# A nanobody against a Clostridiaceae DUF1292 protein

The surface covered by this nanobody combined one face of a helix with neighbouring strands and loops, presenting hydrophobic side chains beside a stretch of exposed backbone. It belonged to a DUF1292 domain-containing protein from Clostridiaceae.

Target sequence: MKTNKLITVVNESGKKVDLELIDIVKMDGNEYVIVGPEDSNEAYAYKTVIKNGETEYLSVGQGEEFKKVLQKYNQH

Starting nanobody: EVQLVESGGGLVQAGGSLRLSCVASGIDIGTYIIAWYRQPPGNERDWVATIFGDLTFYADSVKGRFTVSRDNAKNTLYLQMNSLEPEDTATYYCWDYDNKIWGQGTLVTVSS

Predicted starting complex, target first:
Amino acid sequence: MKTNKLITVVNESGKKVDLELIDIVKMDGNEYVIVGPEDSNEAYAYKTVIKNGETEYLSVGQGEEFKKVLQKYNQH
Amino acid sequence: EVQLVESGGGLVQAGGSLRLSCVASGIDIGTYIIAWYRQPPGNERDWVATIFGDLTFYADSVKGRFTVSRDNAKNTLYLQMNSLEPEDTATYYCWDYDNKIWGQGTLVTVSS
């Protein structure tokens, strides 16, 4: 469920974009965010880390970590 | 058993569009994590897009040009590819994350 909260990420071209926070997933001592543009079902998954007091968003890849994040998001 | 069968590949000119299909059997496509991958000639398999629930995920290289969708009545996943570029030339595969099953692939060739 979307929360209408926006977070700012830096895309591959170095441009800052604001994405809607869809959900926060806590798993294995880590925190992840699922985010996406408003008006669309497109989504991205990032791992949240704090570095020098700043929040950074790191890619989770497209393998087992990605799968586990999605499964935790939609627990059945 | 679980099986994924891709189709819809072919030869298309740059700037063109093509829609790929992935027909599933042995699973309900609406409840599984299913992805499109592609393997360009002589290269490794690259992730393209994933669908799970009502969420879709895209690689940056295809964002805005490709759209993944599904038709639960036909148990079929689609990849709509628009604004095709020669760099999109590859064999496209479906991947089922849960059962770890690949389809056989369908070849897409984009000419200049």
């Amino acid at each position: 469920m979307k929360t209408n909260k926006l977070i700012t990420v830096v895309n591959e071209s170095g441009k800052k974009v604001d994405l809607e926070l869809i959900d926060i997933v806590k798993m294995d001592g880590n925190e992840y965010v699922i985010v996406g543009p408003e008006d669309s079902n497109e989504a991205y998954a990032y791992k949240t880390v704090i570095k020098n007091g700043e929040t950074e968003y790191l890619s989770v890849g497209q393998g087992e970590e990605f799968k586990k994040v999605l499964q935790k998001y939609n627990q059945h | 058993e679980v099986q994924l069968v891709e189709s819809g590949g072919g030869l298309v000119q740059a700037g063109g569009s093509l829609r790929l299909s992935c027909v599933a059997s042995g699973i309900d496509i609406g409840t599984y994590i299913i992805a499109w991958y592609r393997q360009p000639p002589g290269n490794e398999r690259d992730w393209v897009a994933t669908i799970f629930g009502d969420l879709t995920f895209y690689a940056d290289s295809v964002k805005g040009r490709f759209t993944v969708s599904r038709d639960n009545a036909k148990n079929t996943l689609y990849l709509q590819m628009n604004s095709l570029e020669p760099e999109d030339t590859a064999t496209y595969y479906c991947w089922d994350y849960d059962n770890k099953i690949w389809g056989q692939g369908t070849l897409v060739t984009v000419s200049s």

All structures and binding outcomes described here were predicted by computation, not measured. Numbering runs sequentially along each chain rather than following an antibody scheme. Each step began from the parent, the best design up to that point.

## The loops facing the target helix

The first step combined D to Y at position 54, in the binder's CDR2, with Y to G at position 97, in CDR3. The backbone of D54 had hydrogen-bonded to target N41, while Y97 rested against target K67. The variant ranked lower and was dropped. It could not be placed reliably on the target, and neither substitution could be singled out.

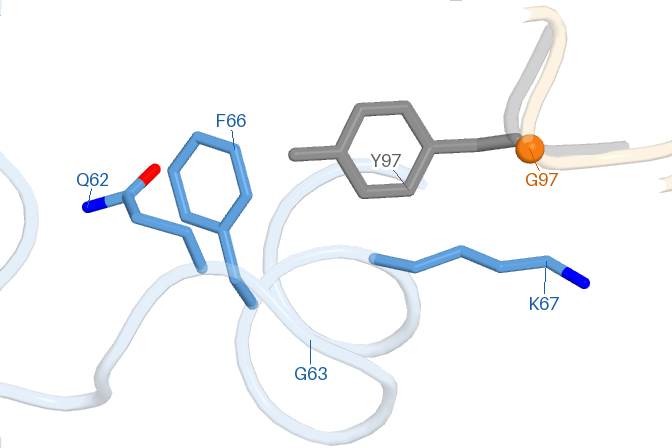
Y to G at position 97, overlaid on the parent's pose, with the old side chain gray, the new residue orange and target Q62, G63, F66 and K67 blue. In every panel, a dashed line is a polar contact in that particular model; the text counts only contacts that most of the models share.

Next came F to V at position 52, where the CDR2 phenylalanine had touched target N74. This was predicted to boost binding greatly, and the variant became the parent. Valine reached L70, Y73 and N74 on the target helix. Binder T31 also gained a backbone hydrogen bond to target N74, while binder I33 and T50 picked up target N74 and L70, respectively. The smaller side chain probably let the surfaces settle closer together.

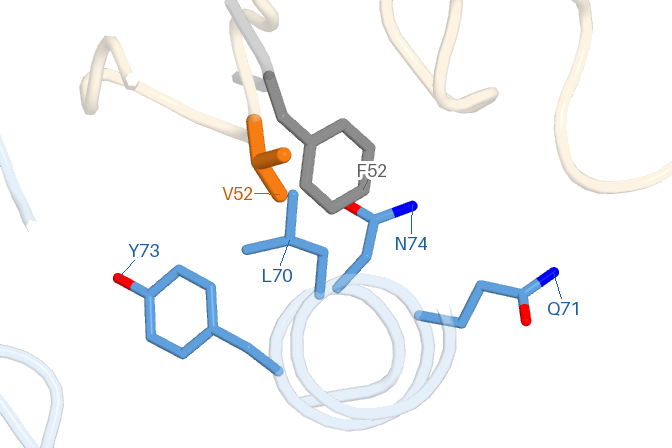
F to V at position 52, with target L70, Q71, Y73 and N74.

## CDR2 between helix and strands

Binder F57 lay among target I34, A43, Y44, F66 and L70. With F to A at position 57, the design ranked far lower and had no dependable binding pose. A methyl group presumably could not fill this hydrophobic pocket.

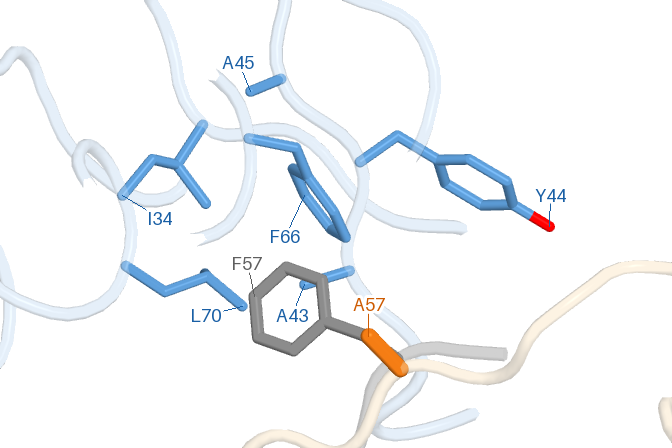
F to A at position 57, overlaid on the parent's pose, with target I34, A43, Y44, A45, F66 and L70.

G to V at position 53 added a side chain where glycine had only grazed target N74. The ranking hardly moved, so the parent stayed. Valine leaned on target Y73, apparently to little advantage.

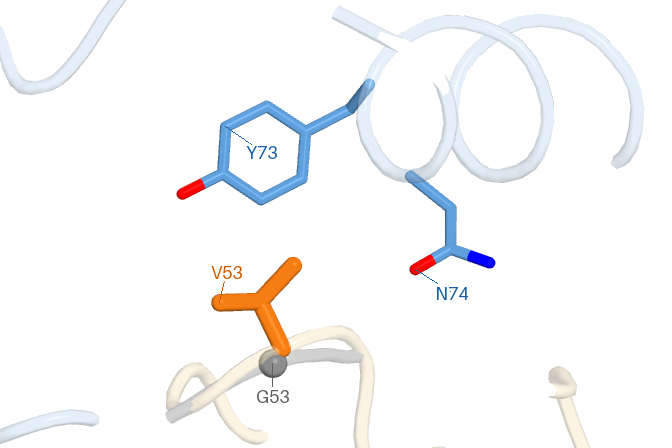
G to V at position 53, with target Y73 and N74.

D to S at position 54 replaced the aspartate whose backbone bonded to target N41. The substitution was predicted to be harmless, but was not kept. Serine scarcely met N41, suggesting that the bond was dispensable.

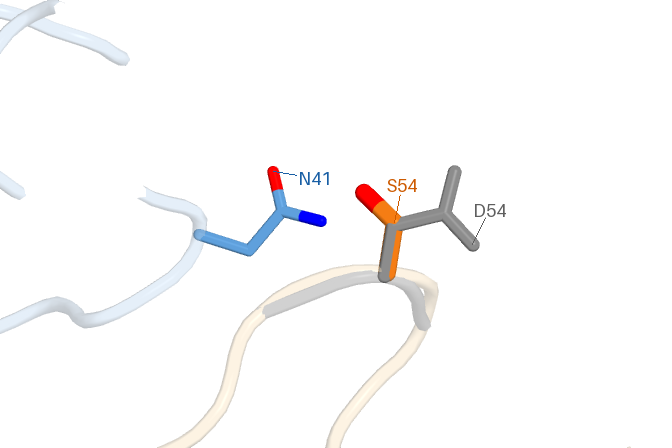
D to S at position 54, beside target N41.

The next step paired L to G at position 55 with F to Y at position 57. The leucine had contacted target I22, A43 and Y73, next to the phenylalanine's pocket. Predicted binding diminished sharply, and no reliable pose emerged. Lost packing, a looser backbone or the added hydroxyl could each have contributed.

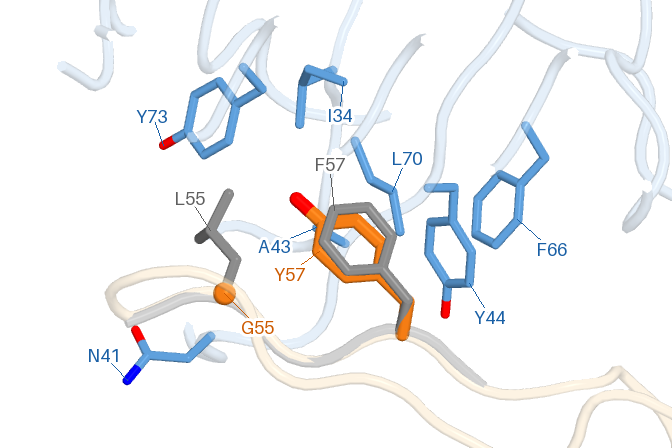
L to G at position 55 and F to Y at position 57, overlaid on the parent's pose, with target I34, N41, A43, Y44, F66, L70 and Y73.

F to Y at position 57 was then made alone, in the same pocket. It ranked lower than the parent, though less severely than the pair, implying that glycine had added to the damage. Tyrosine kept most of the ring's contacts but lost target I34, while binder L55 gained target N41. The hydroxyl was probably ill suited to its nonpolar surroundings.

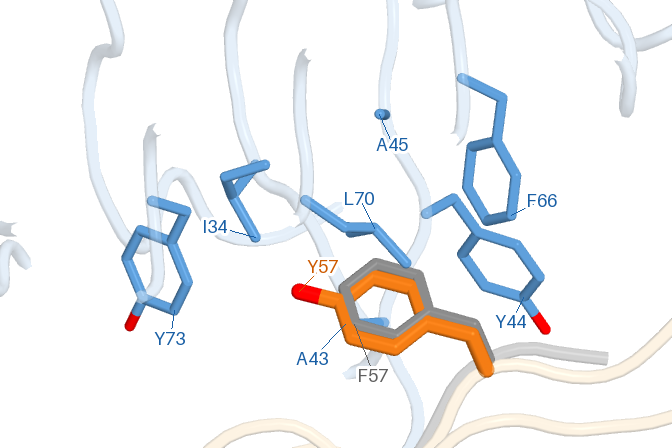
F to Y at position 57, with target I34, A43, Y44, A45, F66, L70 and Y73.

Binder T56 formed backbone-to-backbone hydrogen bonds with target N41 and A43. T to H at position 56 left the ranking about level and was not adopted. Histidine preserved those bonds and rested against N41, although binder D54 lost its bond to that residue. Main-chain pairing plausibly made the side chain less important here.

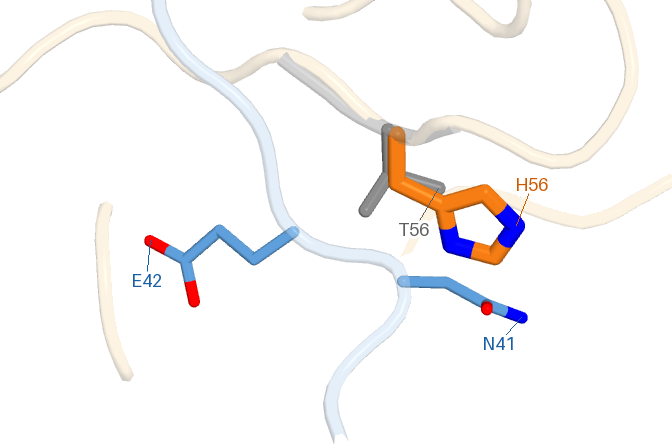
T to H at position 56, with target N41 and E42.

D to R at position 54 reversed the charge of a residue bonded through its backbone to target N41. Predicted binding was essentially unchanged, and the parent remained. Arginine only brushed N41, so charge seemed to matter little at this spot.

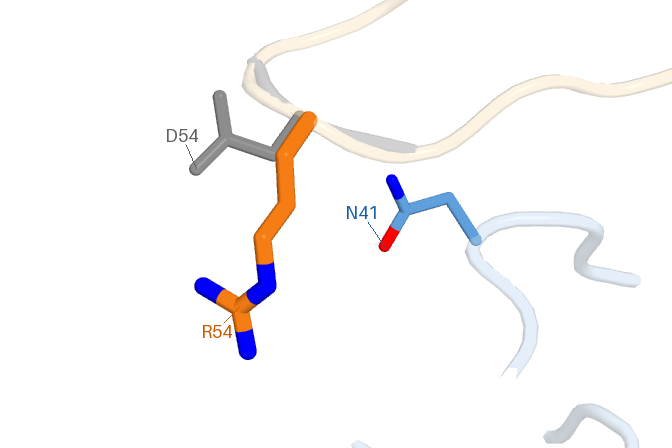
D to R at position 54, beside target N41.

G to L at position 53 put a large aliphatic group where glycine had lightly touched target N74. The variant ranked alongside the parent without replacing it. Leucine lay against target Y73 and N74, but extra packing alone appeared insufficient.

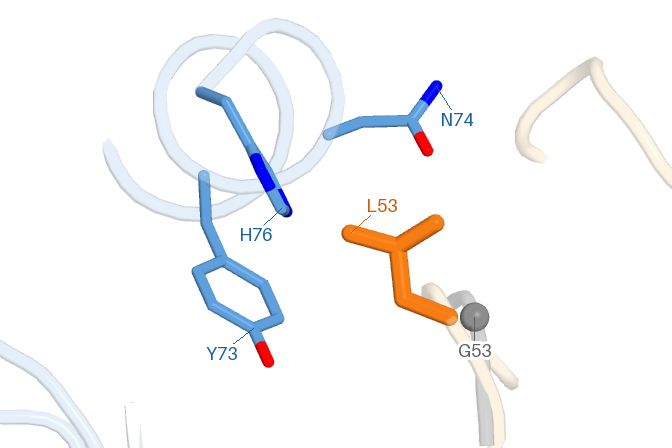
G to L at position 53, with target Y73, N74 and H76.

D to E at position 54 came with L to N at position 55, altering both the residue bonded to target N41 and the one against target I22, A43 and Y73. Together they were predicted to be harmful. Glutamate barely reached N41. Asparagine kept A43 and hydrogen-bonded to Y73 and the N41 backbone, but lost I22. Polar bonds may have been a poor exchange for hydrophobic packing, though neither substitution was tested alone.

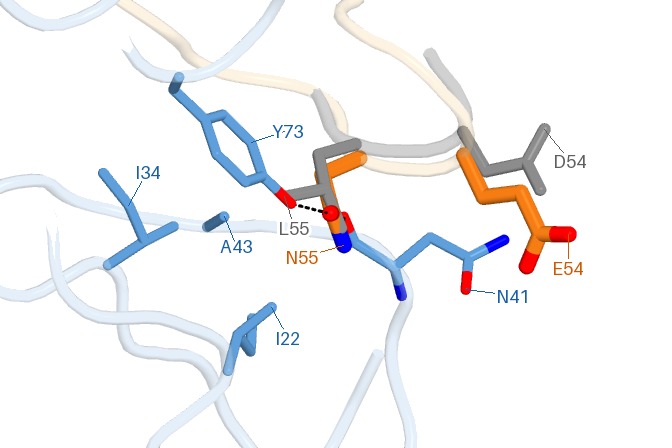
D to E at position 54 and L to N at position 55, with target I22, I34, N41, A43 and Y73.

Another step joined D to S at position 54, beside target N41, with F to I at position 57, in the pocket lined by target F66 and L70. This design ranked far lower, with no trustworthy placement. Because serine alone had been harmless, isoleucine was the likely cause: although hydrophobic, it lacked the ring's reach and flat shape.

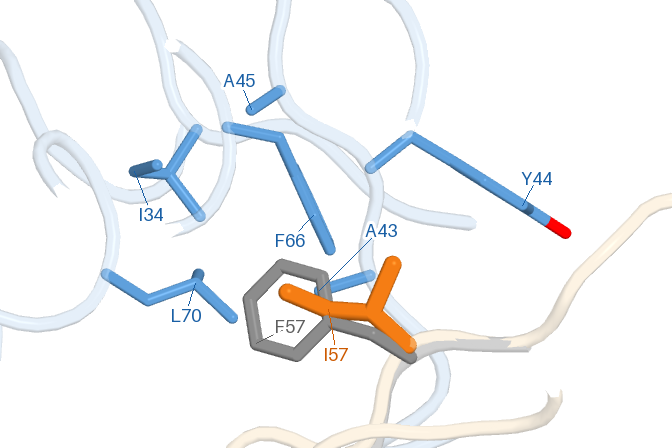
F to I at position 57, overlaid on the parent's pose, with target I34, A43, Y44, A45, F66 and L70.

D to N at position 54 and L to V at position 55 changed the bonding partner of target N41 and the side chain reaching target I22. The pair was predicted to diminish binding. Asparagine made only glancing contact with N41, and valine retained target A43 and Y73 but missed I22. Binder I33 also lost target L70. Valine's shorter reach was a plausible, unisolated cause.

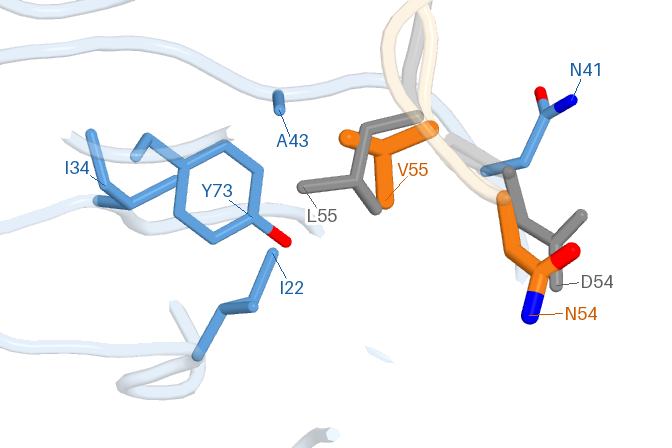
D to N at position 54 and L to V at position 55, with target I22, I34, N41, A43 and Y73.

## The C-terminal turn of the helix

G to K at position 53 introduced a long, positively charged side chain where glycine had skimmed target N74. The design ranked higher and became the parent, now carrying V52 and K53. Lysine packed against target Y73 and N74 and hydrogen-bonded to the backbone of target Y73 and H76. Since valine and leucine had packed without benefit, the amino group probably made the difference; the free carbonyls at a helix's end suit a positive donor.

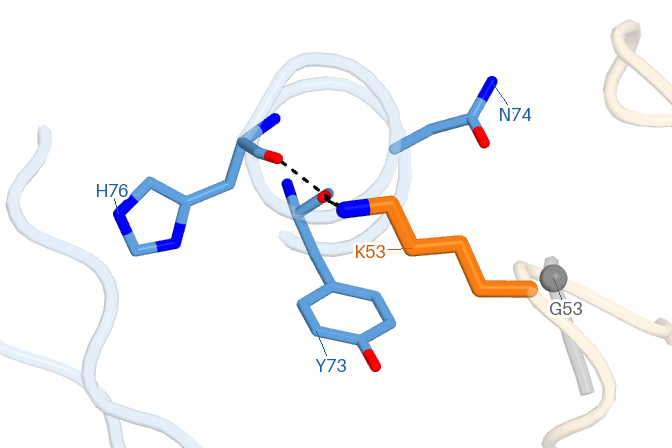
G to K at position 53, with target Y73, N74 and H76.

V to Y at position 52 replaced the valine lying against target L70, Y73 and N74. It was predicted to be very harmful. Tyrosine retained only L70, binder T31 lost its bond to target N74, and binder I33 lost target Q71 and N74. New contacts with target Q62 and F66 did not compensate. Like the original phenylalanine, the ring probably held the binder away from this end of the helix.

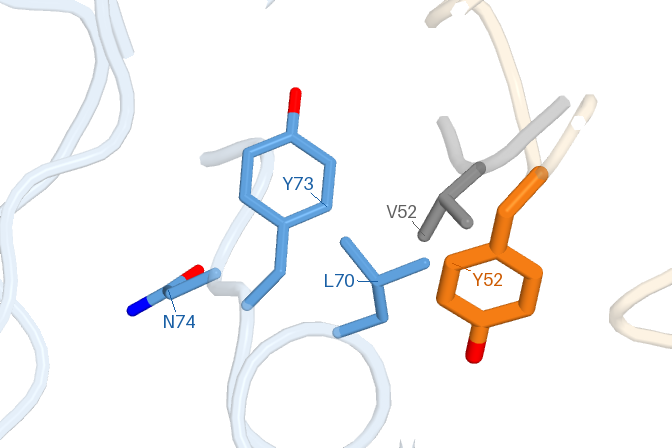
V to Y at position 52, with target L70, Y73 and N74.

## The CDR3 edge and the hydrophobic pocket

K to E at position 100 reversed a CDR3 charge that had no lasting contact with the target. The predicted effect was neutral, and lysine stayed. Glutamate likewise found no regular partner, consistent with a position outside the interface.

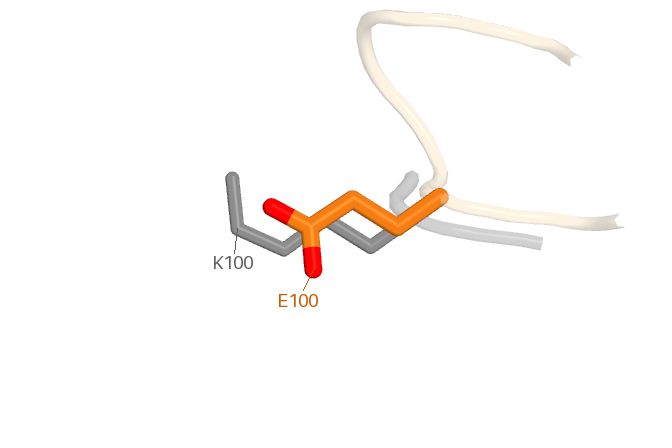
K to E at position 100, with no target residue near enough to draw.

Y to N at position 32, in CDR1, accompanied Y to E at position 97. Binder Y32 had no persistent target contact, whereas Y97 lay against target K67 and Q71. The pair was predicted to be helpful, and both passed into the parent. Asparagine remained unengaged, while glutamate hydrogen-bonded to Q71. That bond, or a negative charge near K67, may have helped, but the two substitutions were never separated.

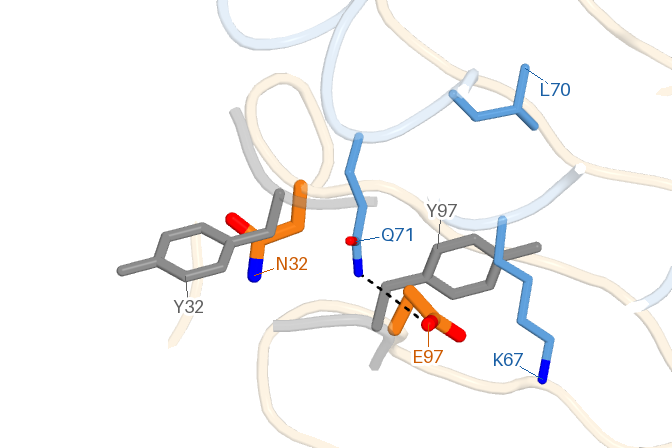
Y to N at position 32 and Y to E at position 97, with target K67, L70 and Q71.

F to M at position 57 exchanged the ring among target I34, A43, Y44, F66 and L70 for a flexible chain. The variant ranked lower and was set aside. Methionine lost I34 and Y44, while binder V52 lost target L70. It probably filled the pocket less completely than phenylalanine.

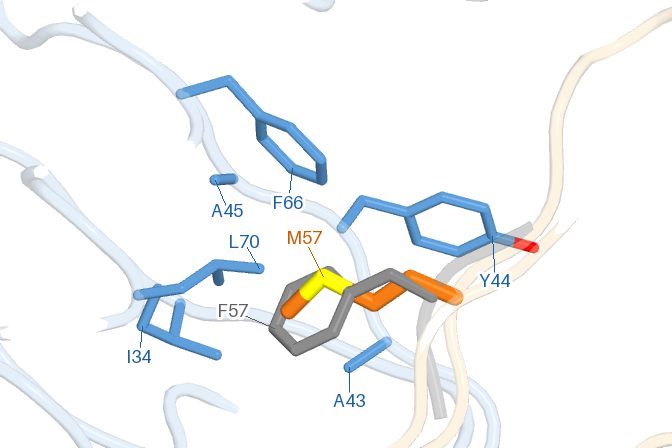
F to M at position 57, with target I34, A43, Y44, A45, F66 and L70.

## The interface as a whole

The best design carried N32, V52, K53 and E97. It ranked far higher than the starting nanobody, with a confidently predicted interface.

Final nanobody: EVQLVESGGGLVQAGGSLRLSCVASGIDIGTNIIAWYRQPPGNERDWVATIVKDLTFYADSVKGRFTVSRDNAKNTLYLQMNSLEPEDTATYYCWDEDNKIWGQGTLVTVSS

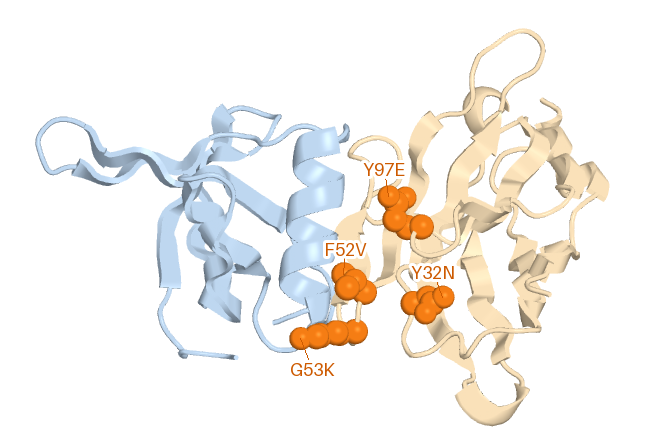
The final complex, with the target pale blue, the binder pale orange and side chains that differ from the start as orange spheres.

The predictions favored an interface carried by the binder's CDR2: a compact valine at 52 against the helix, lysine at 53 to meet the backbone at its end, and phenylalanine at 57 in the pocket between helix and strands. Leucine at 55 also appeared preferable, as did glutamate at 97 with asparagine at 32, though that evidence came from paired substitutions. Position 56 supplied backbone pairing with either threonine or histidine, and positions 54 and 100 tolerated charge reversal. The predictions argued against aromatic bulk at 52, shorter or polar side chains at 55, and every replacement tried for the phenylalanine at 57.